Scientist: An aspartate on a loop, just past a valine and a leucine, marks this acidic site on the acyl carrier protein of the Pseudomonas syringae group.

The target is: MDRVAIRQSVFDELGIILVDKSEIREKATFDDLVLDNHDIERLFSVLGKKFKLEFPNDMKAKPTTLAMVIDMILFRRGTVGGQ

Our starting minibinder, 94 residues long, is: SELDELKEEAEEILAEGIEEISKLEDEEEIAEKADELAERFMPLYRRAKRLSPEDAEKLLAAFKARVRKAKAAGEITGNKAKAAIDAGERKVDQ

Here is the predicted structure of the unmutated complex.
């Protein structure tokens, strides 16, 4: 799965949580999107199940960008999926 | 549907509350008005909950989405949107 496909999956799942996709961009932080802790945990729960990954707690912080999430998934698929 | 009627009633409350919050610059006043908005929302949330827990969750999601839309449209700042959403979550958790 390439980066474009990962990006689309992350954006799709986030769009479900937010109900509206209009502000979803790679540069957006969780704070920019006004995600509360409840919605952030929900996002990482869904992504963890979808990509079979565990995410570090520091990725759940408000300054985290969607680009950082996408890149973490891309990177970790090679290391975790290789088990 | 009854959920759609509740969403429409919530829209009226949110539009008014967002407008009131948009005029404020003081952080304490913003927090107080956000709490007032959440209080006005709660009767609708409780009515949705009597329908089903799922409907209540959908109504809360709609509340948050309307606030995010207002921020995206430039009607309120990020800190105002955060205050409103945090207030809604706190009231629901009570």
């Amino acid at each position: 799965m390439d980066r474009v496909a990962i990006r689309q999956s992350v954006f799709d799942e986030l769009g479900i949580i937010l109900v509206d996709k209009s502000e979803i961009r790679e540069k957006a932080t969780f704070d920019d999107l006004v995600l509360d802790n409840h919605d952030i945990e929900r996002l990482f729960s869904v992504l963890g199940k979808k990509f079979k990954l565990e995410f570090p707690n520091d990725m759940k912080a408000k300054p985290t960008t969607l680009a950082m999430v996408i890149d973490m998934i891309l990177f970790r698929r090679g290391t975790v999926g290789g088990q | 549907s009854e959920l759609d009627e509740l969403k429409e009633e919530a829209e009226e409350i949110l539009a008014e509350g967002i407008e009131e919050i948009s005029k404020l610059e003081d952080e304490e006043e913003i927090a107080e008005k956000a709490d007032e908005l959440a209080e006005r929302f709660m009767p609708l949330y409780r009515r949705a909950k009597r329908l089903s827990p799922e409907d209540a969750e959908k109504l809360l999601a709609a509340f948050k989405a309307r606030v995010r839309k207002a921020k995206a449209a430039g009607e309120i700042t990020g800190n105002k949107a955060k205050a409103a959403i945090d207030a809604g979550e706190r009231k629901v958790d009570q």

Colleague: That aspartate is D36. Every structure and binding outcome here is a computed prediction, not a measurement. Residues we mention below position 50 are the target's; the others are the binder's. Each trial is compared with the baseline, the best design so far.

Scientist: On binder helix 3, K64 forms salt bridges with D36 and D39, and A72 rests against E23. Would K64R/A72Q outcompete the starting design?

Colleague: No, plausibly it would lose badly. No reliable bound arrangement emerges, and either change could be responsible.

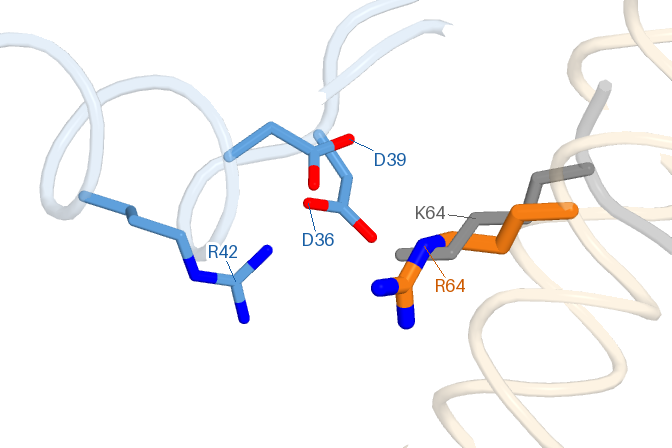
K64R near D36, D39 and R42, with the old side chain gray, the new one orange and target residues blue. Each close-up shows one of several predicted models, with close polar atoms joined by dashes; the text follows the consensus of the predictions, so the two can differ.

Scientist: Does A72I alone, enlarging that alanine beside E23, leave affinity intact?

Colleague: No, predicted affinity drops. The binder's placement becomes uncertain, so contacts cannot explain why.

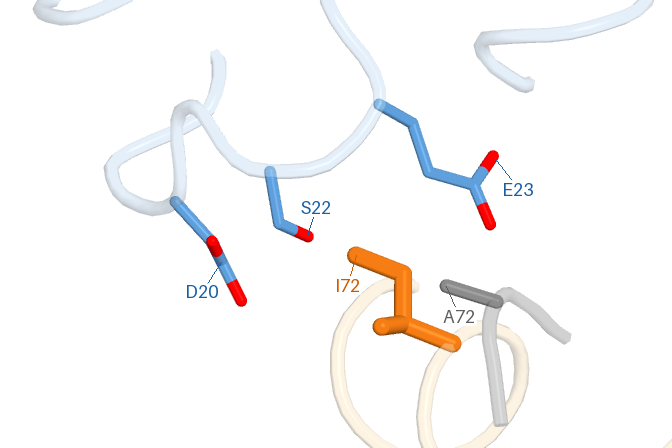
A72I near D20, S22 and E23.

Scientist: A61 grazes V19. R68 lies against L18 and V34, hydrogen-bonds to the L33 and V34 backbone, and pairs with D39. Does the binder attach better after A61I/R68V?

Colleague: No, far less well in prediction, with no dependable placement. Valine lacks arginine's reach and charge, a likely cause, though A61I may contribute.

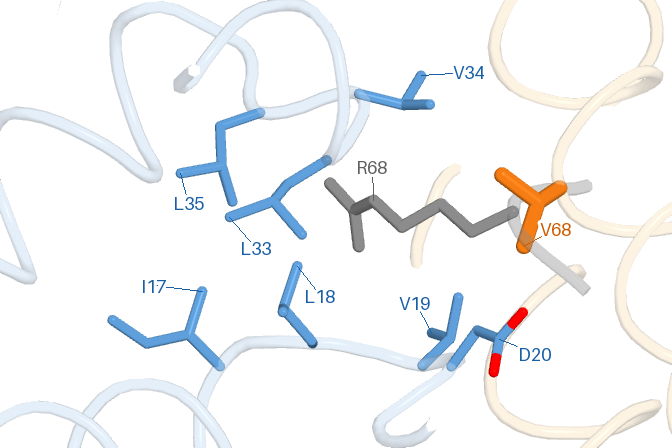
R68V near L18, V19, L33 and V34.

Scientist: K71 hydrogen-bonds to the D32 backbone, while A84, on helix 4, has no lasting contact. Would K71L/A84V outcompete the baseline?

Colleague: No, plausibly it would lose heavily, and the complex is uncertain. Leucine's side chain cannot donate that hydrogen bond, but the changes aren't separated.

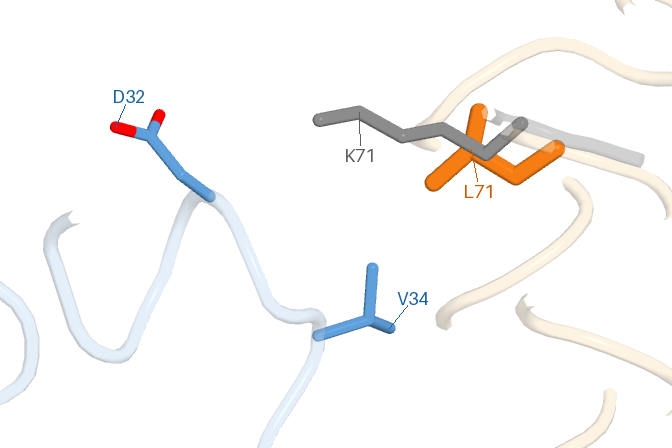
K71L near D32 and V34.

Scientist: Neither L60 on helix 3 nor G78 on helix 4 steadily touches the target. Does L60Y/G78L leave affinity intact?

Colleague: Predicted affinity actually increases greatly, making this the baseline. Y60 hydrogen-bonds to D36 and L78 meets D32. Elsewhere, K71 pairs with E23, K82 touches D31 and E89 bonds to the N37 backbone, while I85 leaves D36. The broader interface probably helps, though neither change earns sole credit.

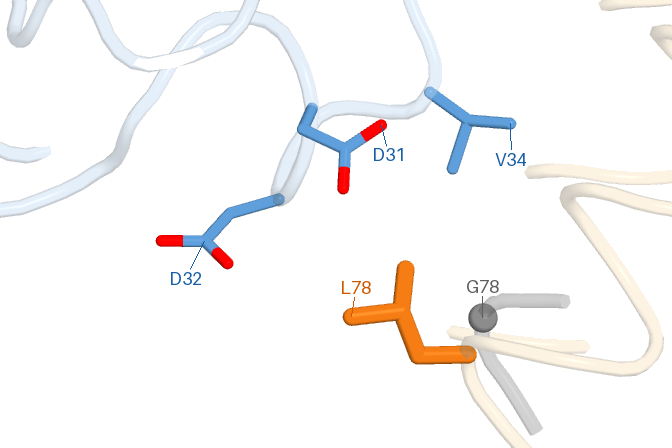
G78L near D31, D32 and V34.

Scientist: K64 lies against D36 and pairs with it and D39; D93, on helix 4, hydrogen-bonds to H38. Does the binder attach better after K64M/D93K?

Colleague: No, it is expected to attach far less well, without a clear bound position. Removing a positive charge beside aspartates could explain that, as could disturbing the H38 bond.

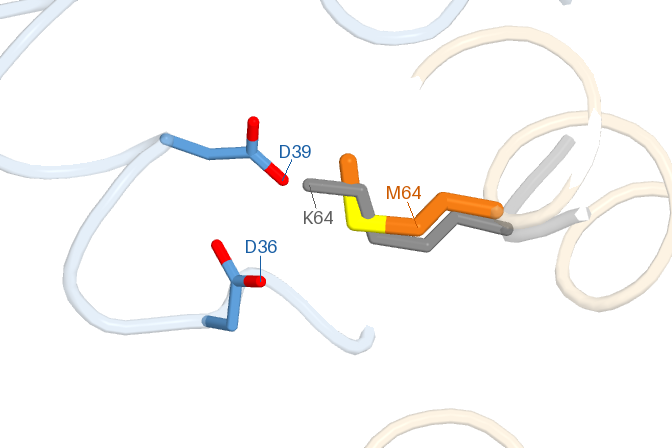
K64M near D36 and D39.

Scientist: L78 sits against D32. Would L78K outcompete the baseline?

Colleague: Yes, plausibly it would, and it is carried forward. K78 forms salt bridges with D31 and D32. This acidic patch may welcome lysine, or simply suit a greasy leucine poorly.

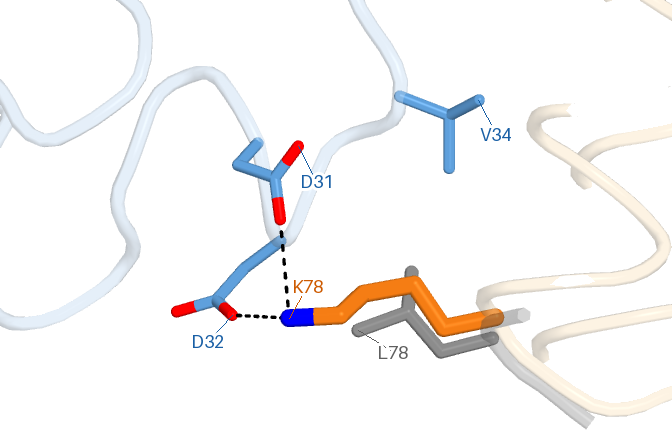
L78K near D31, D32 and V34.

Scientist: D55, on helix 3, has no regular target partner, and Y60 bonds to D36. Does D55P/Y60Q leave affinity intact?

Colleague: No, modelled affinity drops. Q60 only brushes D36, K64 loses its packing there, and P55 stays out of contact. Glutamine may be too short, or proline may disturb the helix.

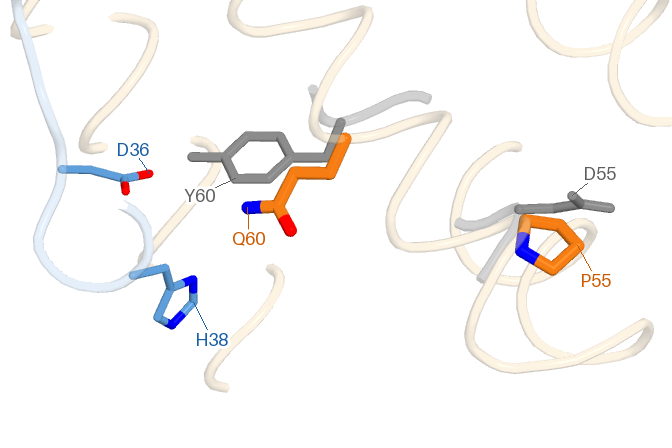
Y60Q and D55P, with target residues D36 and H38.

Scientist: E89, on helix 4, bonds to the N37 backbone but presses against the similarly charged D36. Does the binder attach better after E89K?

Colleague: No, it is predicted to attach less well. K89 still touches D36, and R68 gains packing with V34 and K71 with E23, but the N37 bond and K64's packing on D36 disappear. Those losses may outweigh relieving the repulsion.

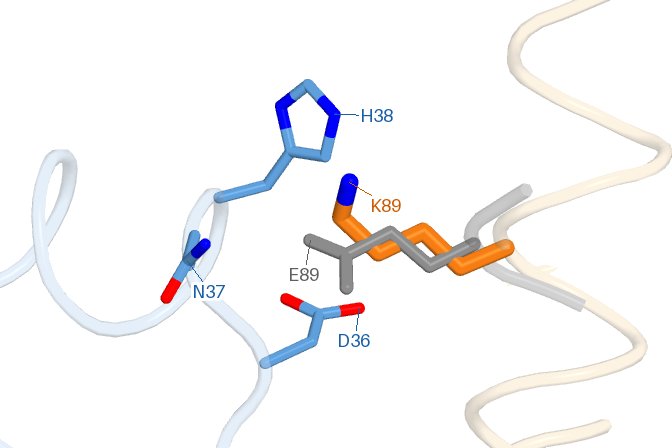
E89K near D36, N37 and H38.

Scientist: K71 pairs with E23, bonds to the D32 backbone and touches V34. Would K71E/E89D, also shortening the glutamate at D36 and N37, outcompete the baseline?

Colleague: No, plausibly it would lose by a wide margin, with no trustworthy placement. E71 may repel its acidic neighbours, and D89 may fall short of N37.

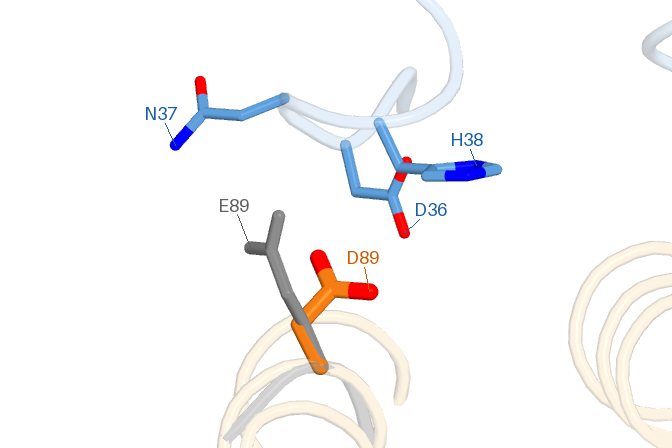
E89D laid onto the earlier design's pose, near D36, N37 and H38.

Scientist: A72 still rests against E23. Does A72I leave affinity intact on this baseline?

Colleague: Computed affinity actually increases, so I72 is kept. It touches D20 as well as E23. The same change hurt the starting design; perhaps the changes at 60 and 78 now hold the binder where isoleucine fits.

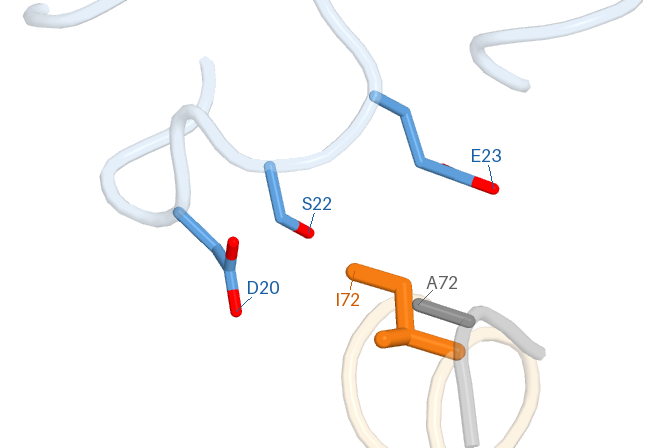
A72I near D20, S22 and E23.

Scientist: With I72 against D20 and E23, does the binder attach better after I72Y?

Colleague: No, predicted attachment is far weaker. Tyrosine keeps E23 but loses D20, suggesting its long, flat ring fits this loop poorly.

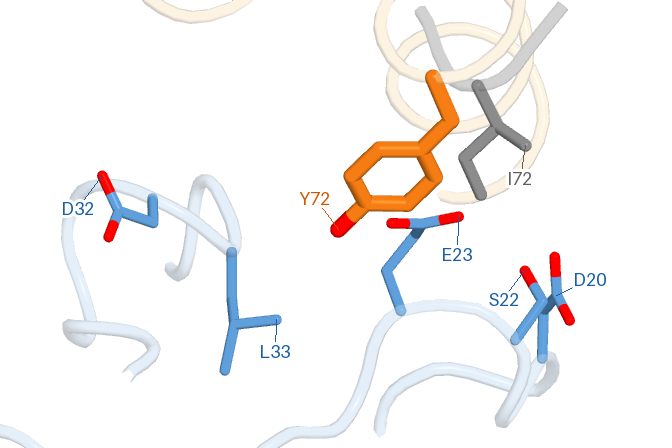
I72Y near D20, S22, E23, D32 and L33.

Scientist: E57, on helix 3, lacks steady contact. E89 now touches D36, N37 and H38, keeping its backbone bond. Would E57R/E89N outcompete the baseline?

Colleague: No, plausibly it would fall far behind, and no convincing complex appears. Asparagine may be too short for glutamate's contacts, though E57R could also matter.

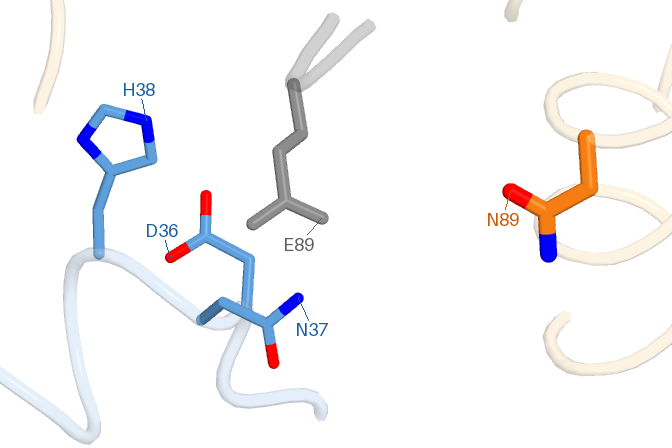
E89N laid onto the earlier design's pose, near D36, N37 and H38.

Scientist: K78 pairs with D31 and D32 and leans on the latter. Does K78P leave affinity intact?

Colleague: Yes, predicted affinity is about intact, though the baseline keeps K78. P78 makes no lasting contact, and A81 loses V34. The contacts don't explain this tolerance, but it suggests those salt bridges are dispensable.

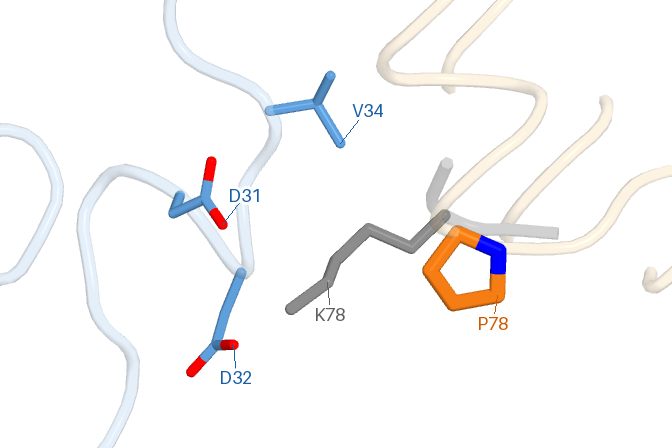
K78P near D31, D32 and V34.

Scientist: D93 touches H38 and hydrogen-bonds to it. Does the binder attach better after D93M?

Colleague: No, less well in prediction. M93 has no steady partner, although E89 gains a bond to the H38 backbone. Aspartate's polar contact with the histidine seems useful.

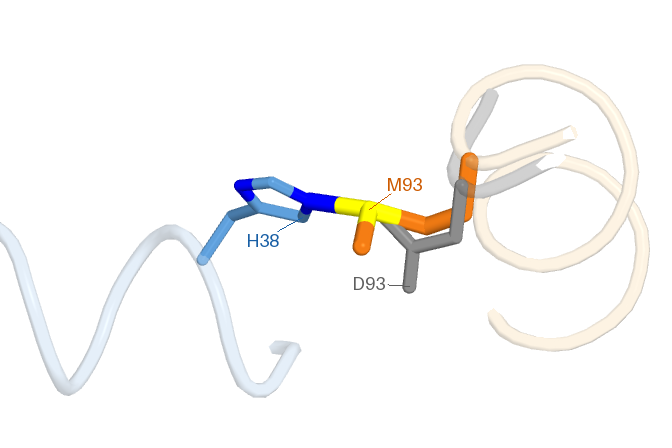
D93M near H38.

Scientist: K64 still bridges D36 and D39. Would K64H outcompete the baseline?

Colleague: No, plausibly it would lose badly, with no settled placement. Histidine is shorter and mostly neutral, so this lone change suggests that lysine's reach and charge matter.

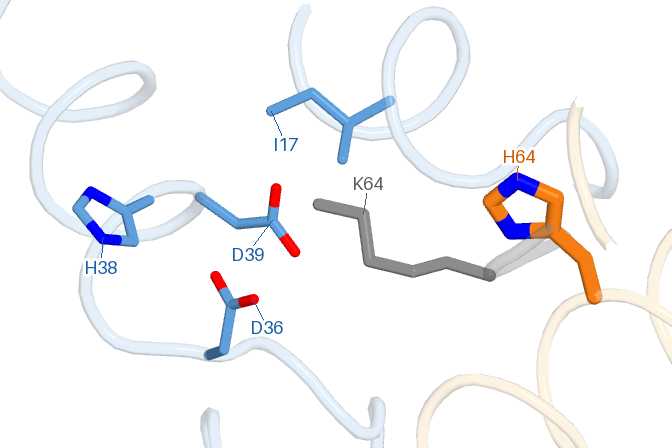
K64H near I17, D36, H38 and D39.

Scientist: On helix 4, K82 pairs with D31 and touches V34, while I85 lies against V34 and D36. Does K82F/I85L leave affinity intact?

Colleague: No, expected affinity drops sharply, and the bound arrangement is unclear. Phenylalanine removes a charge and leucine alters the shape against V34; either might be costly.

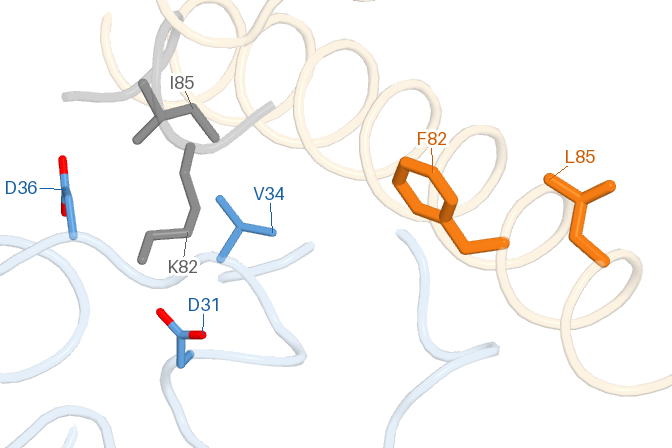
K82F and I85L laid onto the earlier design's pose, near D31, V34 and D36.

Scientist: E89 spans D36, N37 and H38. Does the binder attach better after E89H?

Colleague: No, modelled attachment is much weaker. H89 hydrogen-bonds to D36 and touches H38, but the N37 bond and K64's packing on D36 vanish. E89K shares those losses, so they may be what counts.

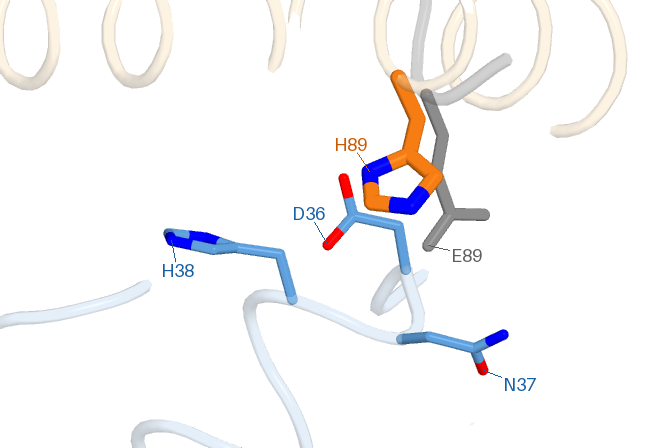
E89H near D36, N37 and H38.

Scientist: Which design comes out best overall?

Colleague: The one carrying L60Y/A72I/G78K, predicted to bind far better than the start, with a confidently modelled interface.

Its sequence is: SELDELKEEAEEILAEGIEEISKLEDEEEIAEKADELAERFMPLYRRAKRLSPEDAEKLYAAFKARVRKAKIAGEITKNKAKAAIDAGERKVDQ

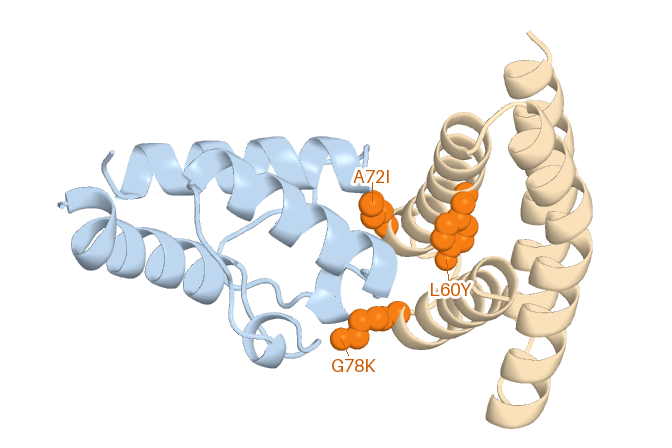
The whole final complex, with the target pale blue, the binder pale orange and side chains that differ from the start as orange spheres.

Scientist: What does this target want from a binder?

Colleague: The predictions favor long, positive side chains facing its acids: K64 at D36 and D39, R68 at D39 and the loop backbone, K71 at E23, and K82 at D31. Of these, only K64 is changed alone. A81 and I85 cover V34, and Y60 reaches D36. Isoleucine suits 72 once 60 and 78 are changed, while 78 prefers lysine to leucine but tolerates proline.

They also favor keeping E89 and D93, whose hydrogen bonds reach N37 and H38, so an acidic target doesn't reward removing every binder acid. They disfavor histidine at 64, tyrosine at 72, methionine at 93, and giving up the backbone bond at 89 for an apparently better charge match.